# Tuning a minibinder against a nucleoside triphosphate pyrophosphatase

The target, a nucleoside triphosphate pyrophosphatase from the Patescibacteria group: MSRVVNLEVMEVILASDSPRRKQLLGWLVPEFKAVSHQVDEEAVEADNPEELAGQLAIDKAMSVLVPAEGIVIGSDLIVATKDMIVSKPKDLVQAREYLQKLSGKTHLVYCGVAVAAKDKVLMSVARSRVTMKNYDEKIIDQYIKQFEVLDKGGAYAIQFELPGYGSLVEKFDGGITTIIGLPLDYLVNLLKEFGVVVNPDWPKRCKIETGYEY

The starting binder, 65 residues long: MKDENGTEIRLKRKLYPHGIPVYAITAYYPNGELFLQLIPIVRDGKVITEQEALDEFFEVYRRVQ

Predicted structure:
Amino acid sequence: MSRVVNLEVMEVILASDSPRRKQLLGWLVPEFKAVSHQVDEEAVEADNPEELAGQLAIDKAMSVLVPAEGIVIGSDLIVATKDMIVSKPKDLVQAREYLQKLSGKTHLVYCGVAVAAKDKVLMSVARSRVTMKNYDEKIIDQYIKQFEVLDKGGAYAIQFELPGYGSLVEKFDGGITTIIGLPLDYLVNLLKEFGVVVNPDWPKRCKIETGYEY
Amino acid sequence: MKDENGTEIRLKRKLYPHGIPVYAITAYYPNGELFLQLIPIVRDGKVITEQEALDEFFEVYRRVQ
């Protein structure tokens, strides 16, 4: 008579509805649940954009956490110039103003990532410098007409490409997954501390899907 | 406090959702950029002391460098 050994498997939960974050996490782990977070993001305060991104990542994970069940991943992306956080525009007039402000300049993207379980929370912040093309009002008009920009900090996403023009982004340093919104190279290190086995081939998948290497 | 490489370690007592008292321990690179934050919540069914939180942080910190 064989003895059956029960193995407990930690459930992985993503505190996000973002299709991009779901896609990225799918490169690392075979199964997870995605659950909407319940964070009032405007009520969270921090001394600077880096700490804000980190705190929001933690708050999102904690808002979803069920202590007996598994681990929760939270993430937050903040676009900032030296003078201000460039948040989600309230309307298309503000979206145009933001895209004008960023044109031809370099700004920072901070992406906080956190992993929370019943016994601990671990968090890191990834950062990237992003240089925008020197686009004009005609390009801005095409961009805001073609893409949903009101739910994006800075009114842009690197994956949005205009026919015949490409992305509004000229170049960046740091990792592509940071700019998309879930920094996988940072997340892998956090997940190891929770005993989560990740797909080691995710950098190859990233290169196939985005063209960028890690 | 700072370690031998100039990394700054900061400890802050916080109340997290539902009023749980915790210690957040954060490491910053010498240039001031945030590297890592750990918040231990429960250990063996007990609320974590300040020293236990610091001890756990440095174990994690050594592994992730």

The site centers on a target strand running from Val121 to Arg127, which pairs with the binder's fourth strand. Nearby target helices present Glu50, Glu51, Gln55, Met62 and Glu193. All complexes here are computer models, so structures and binding outcomes alike are predicted rather than measured. Each mutant is made from, and compared with, the running best, initially the starting binder.

## The fourth strand and its adjoining loop

Does Pro40 to Phe strengthen or weaken the complex? It is predicted to weaken it. Proline only grazes target Asp119 and Lys120, and the larger ring merely brushes Asp119. Binder Ile41 loses its packing on target Lys120, though contacts form elsewhere. An aromatic ring may have little to gain at this charged edge.

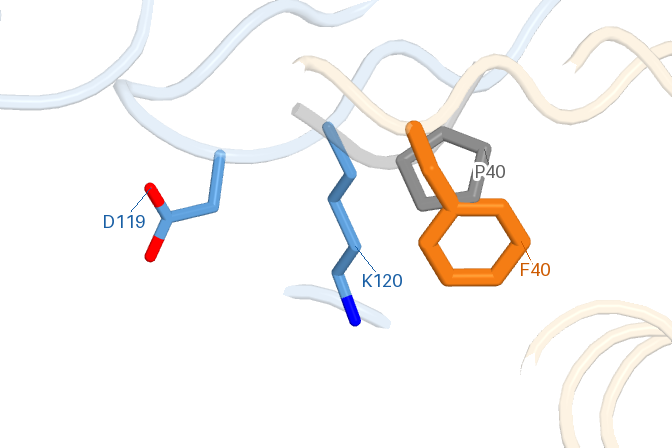
Pro40 to Phe, with the old side chain gray, the new one orange, and target Asp119 and Lys120 blue. These views use one predicted model apiece and draw its polar contacts as dashes; the description keeps to bonds found in a majority of the models.

What is the verdict on Leu38 to Tyr with Val42 to His? Neutral, by prediction. Tyrosine rests on target Lys120 and Leu122 as leucine does, and position 42 stays peripheral, which may explain the tolerance. Neither swap is kept.

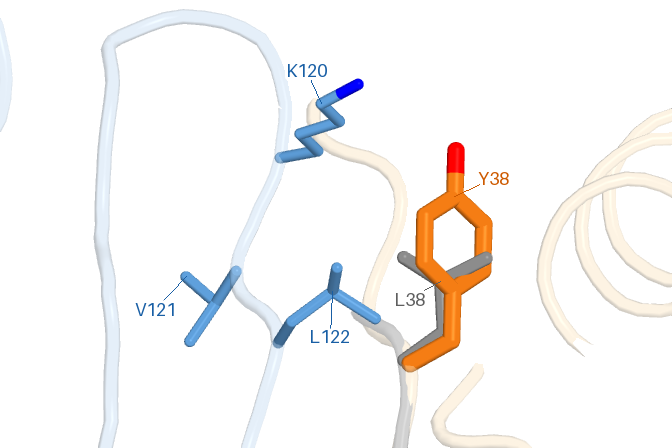
Leu38 to Tyr, with target Lys120, Val121 and Leu122.

Does the Ile39 to Glu mutant hold onto the target as well as before? No, it is expected to hold less well. The backbone hydrogen bond with target Val121 survives, but binder Tyr28 loses its bond to target Glu51, and binder Leu36 leaves target Leu122. A carboxylate probably sits poorly near the target's nonpolar Ile58 and Val121.

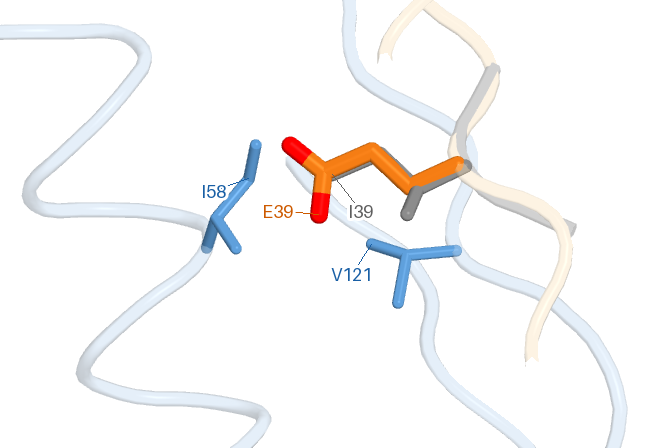
Ile39 to Glu, with target Ile58 and Val121.

Is the complex stronger or weaker with Pro40 to Met? Weaker, as modeled. Methionine only skims target Asp119 and Lys120, and binder Ile41 again loses its packing on that lysine, amid other gains and losses. Since phenylalanine also fares worse, proline's restraint on the backbone may matter more than side-chain size.

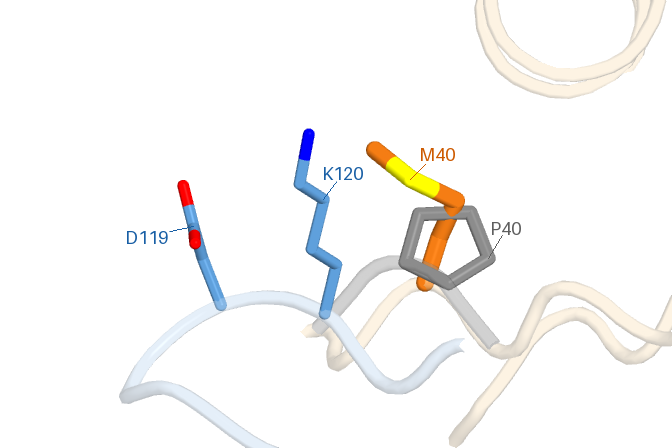
Pro40 to Met, with target Asp119 and Lys120.

The verdict on Ile41 to Gln? Detrimental, by prediction. This loop position keeps its backbone bond to target Asp119 and adds packing on target Lys118. Farther away, binder Tyr28 loses its bond to target Glu51 and binder Leu36 its packing on target Leu122. The local contacts do not explain the decline.

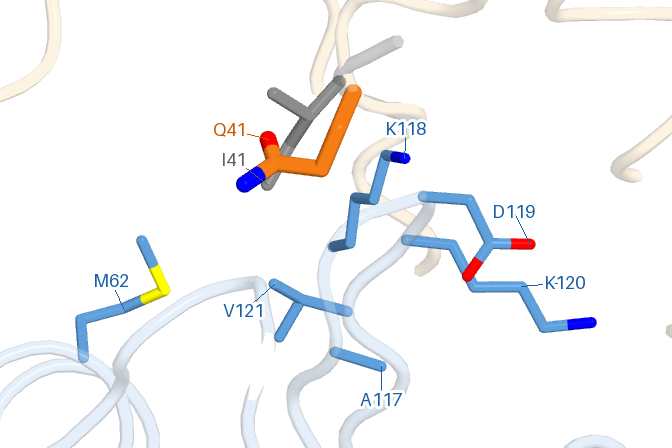
Ile41 to Gln, with target Met62 and Ala117 through Val121.

With Gly32 to Ile and Gln37 to His, does the binder hold on as well? No, its predicted hold is weaker. Position 32 stays marginal, while position 37 trades packing and a backbone bond with target Met123 for packing on target Leu122. The binder shifts, and its Phe35 loses a backbone bond to target Ser124. Disturbed strand pairing is a plausible cause, though neither swap is isolated.

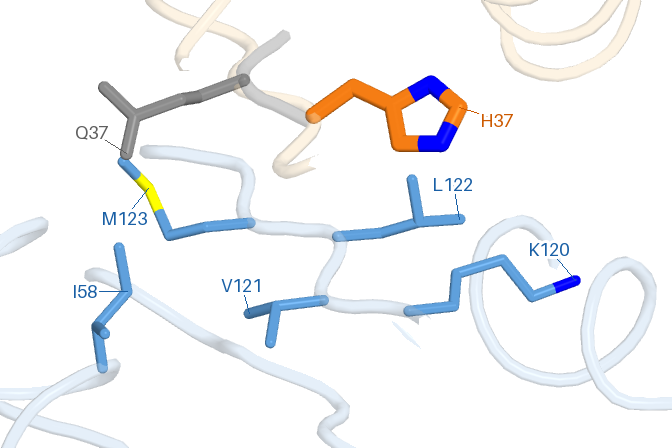
Gln37 to His, with target Ile58 and Lys120 through Met123.

## Contacts flanking the paired strands

Do Lys14 to Ile and Glu33 to Lys strengthen or weaken the complex? They weaken it in the model. Isoleucine, on the binder's second strand, cannot make lysine's hydrogen bond to target Gln55. At position 33, a salt bridge with target Arg127 gives way to contact between like charges. Either loss could be responsible.

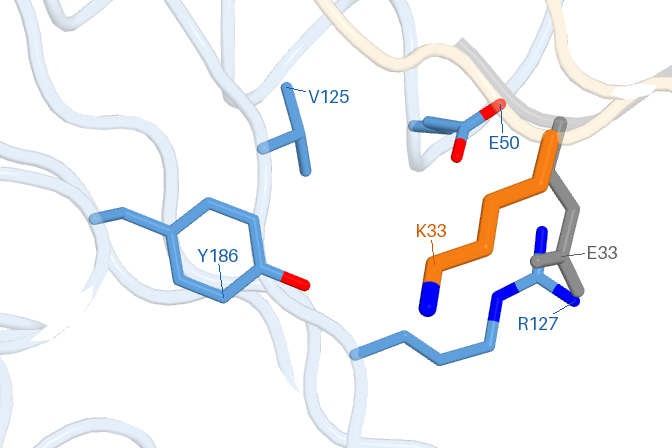
Glu33 to Lys, with target Glu50, Val125, Arg127 and Tyr186.

What is the verdict on Thr7 to Val with Tyr16 to Asn? The prediction is neutral. Position 7 makes no lasting contact either way. Asparagine keeps tyrosine's packing on target Met62 but drops its hydrogen bond to target Gln55. Binder Pro17 and His18 gain contacts with that helix, perhaps compensating. The starting binder remains the running best.

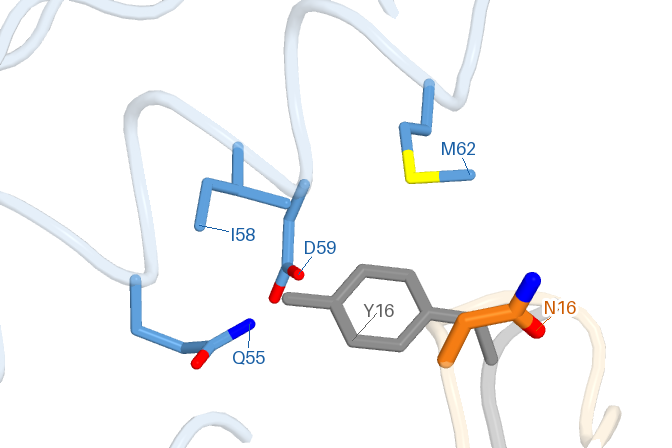
Tyr16 to Asn, with target Gln55, Ile58, Asp59 and Met62.

## The strand's center and the binder's helix

Does the mutant with Leu36 to Phe and Val64 to Tyr hold on as well as before? Yes, and it is predicted to hold better. Phenylalanine lies against target Leu122, as leucine does. On the binder's helix, tyrosine packs against target Asn189 and Glu193, which valine hardly reaches. That added reach may help, although the swaps are not tested separately. Both enter the running best.

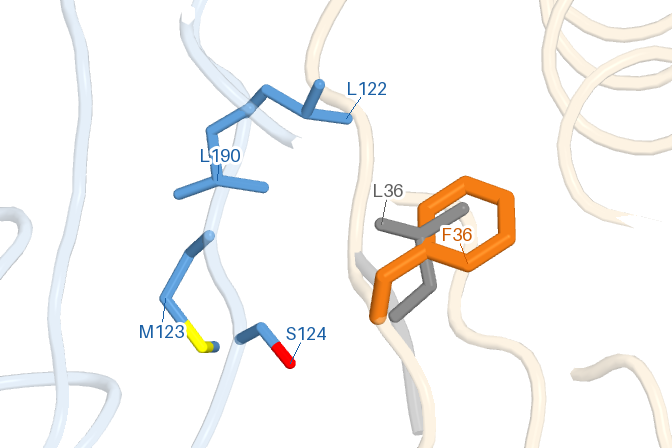
Leu36 to Phe, with target Leu122, Met123, Ser124 and Leu190.

Does Leu34 to Ile strengthen or weaken the complex? It strengthens the modeled complex and is carried forward. Position 34 exchanges backbone bonds to target Glu50 and Arg127 for backbone pairing with target Val125, and gains packing on target Glu51. The binder shifts, so its Phe36 now pairs with target Met123, while its Glu33 loses the salt bridge to target Arg127. Isoleucine branches close to the backbone and favors strand geometry, which may encourage this arrangement.

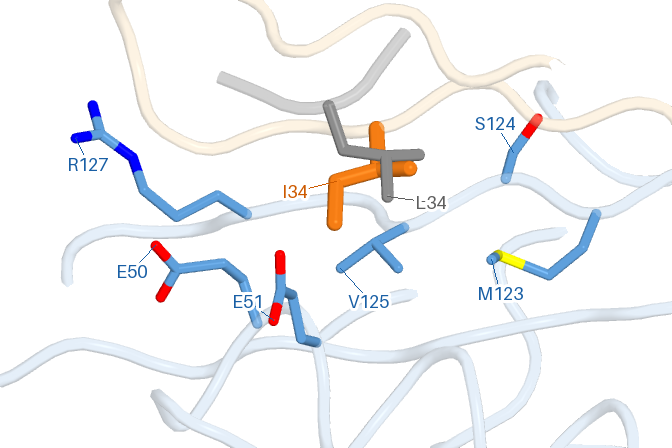
Leu34 to Ile, with target Glu50, Glu51, Met123, Val125 and Arg127.

The verdict on Gly32 to Lys with Phe36 to Tyr? Strongly detrimental, by prediction. Lysine gains a salt bridge with target Glu50, and tyrosine retains the contacts with target Ile58 and Met123, but binder Glu33 stops packing on target Arg127. The contacts hardly explain so large a drop. A hydroxyl in nonpolar surroundings could be costly, as could losing glycine's flexibility.

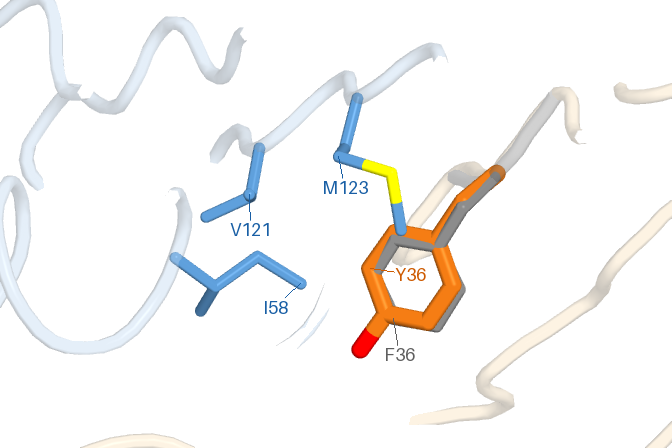
Phe36 to Tyr, with target Ile58, Val121 and Met123.

Does the Arg63 to Trp mutant keep its hold on the target? No, it is expected to hold far less well. Arginine on the binder's helix forms a salt bridge with target Glu193, whereas uncharged tryptophan scarcely meets it. Binder Tyr64 also loses its hydrogen bond to that glutamate, suggesting that this polar cluster is an important anchor.

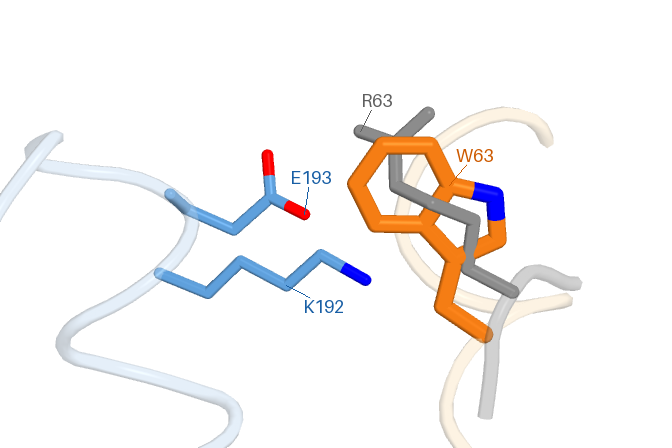
Arg63 to Trp, with target Lys192 and Glu193.

## Along the target helix from Glu50 to Met62

Is the complex stronger or weaker with Tyr16 to Asn and Phe36 to Leu? Stronger, as computed, and both swaps join the running best. The restored leucine preserves packing on target Ile58 and pairing with target Met123. Asparagine stays on target Met62 but leaves Ile58. Binder Pro17 now meets target Ile58 and Asp59, and binder Lys14 bonds to target Gln55. Smaller side chains may let the loop settle closer. The earlier mutant carrying Asn16 is neutral, so any benefit from it may depend on context.

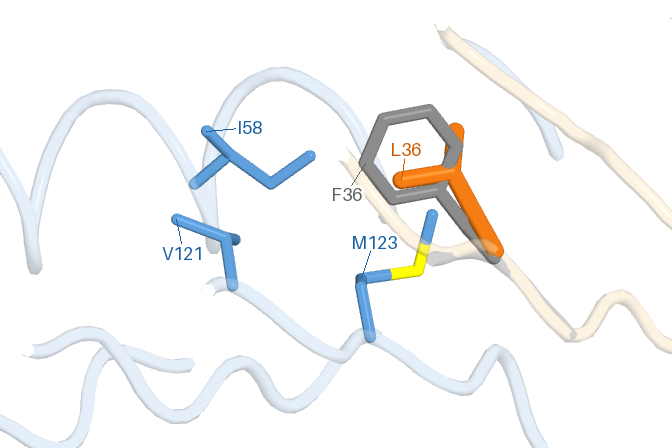
Phe36 to Leu, with target Ile58, Val121 and Met123.

What is the verdict on Tyr28 to Gly with Ile34 to Leu? The predicted effect is severely detrimental. Glycine, on the binder's third strand, removes tyrosine's hydrogen bond and packing with target Glu51. Leucine still pairs with target Val125 but also leaves Glu51, and the binder shifts. Losing hold of that glutamate probably contributes, and glycine may loosen the sheet too.

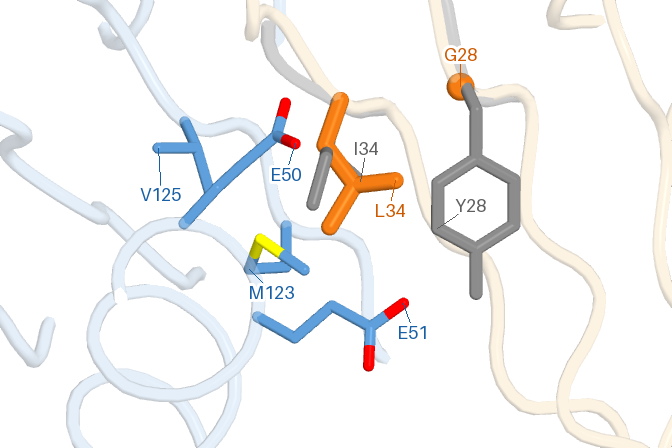
Ile34 to Leu and Tyr28 to Gly, with target Glu50, Glu51, Met123 and Val125.

With Asn16 to Phe and Ile34 to Leu, does the binder hold on as well? No, less well in the model. Leucine retains isoleucine's contacts. Phenylalanine adds packing on target Ile58, but binder Pro17 loses target Ile58, Asp59 and Met62, as though displaced by the ring. The previous mutant shares Leu34 and falls further, hinting that losing Tyr28 is especially costly.

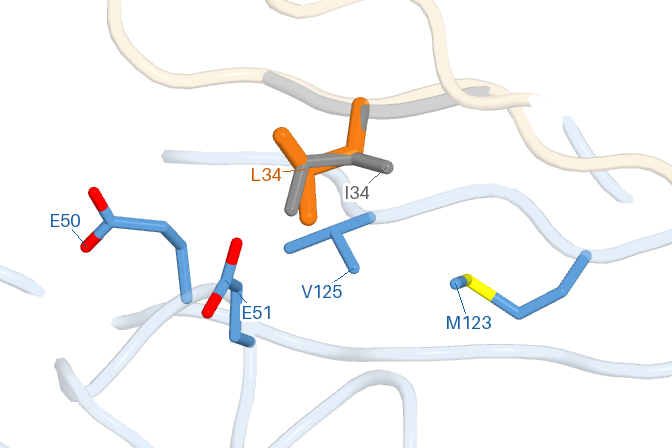
Ile34 to Leu, with target Glu50, Glu51, Met123 and Val125.

## The whole interface

The overall best design: MKDENGTEIRLKRKLNPHGIPVYAITAYYPNGEIFLQLIPIVRDGKVITEQEALDEFFEVYRRYQ

It differs from the start by Tyr16 to Asn, Leu34 to Ile and Val64 to Tyr. It is predicted to bind far better, with a confidently modeled interface.

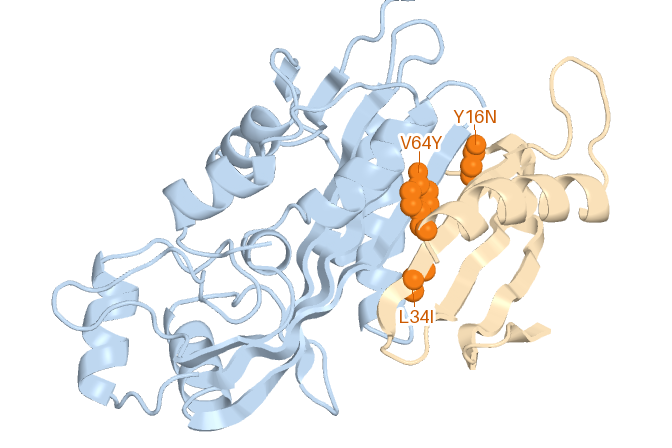
The final complex, with the target pale blue, the binder pale orange, and side chains that differ from the start as orange spheres.

The predictions favor a binder strand whose Ile34, Leu36 and Leu38 supply nonpolar side chains and pair by backbone with target Val125, Met123 and Val121. On one flank, they favor positively charged Arg63 and aromatic, hydrogen-bonding Tyr64 against target Glu193. On the other, they favor binder Tyr28 bonding to target Glu51, and a compact Asn16 that appears to leave room for binder Pro17 near target Met62.

They disfavor replacing binder Arg63 with tryptophan, putting bulky residues in place of Pro40, and making Ile39 acidic or Ile41 polar. Paired swaps also caution, less directly, against removing the binder's Tyr28, reversing its charge at Glu33, or enlarging its Gly32.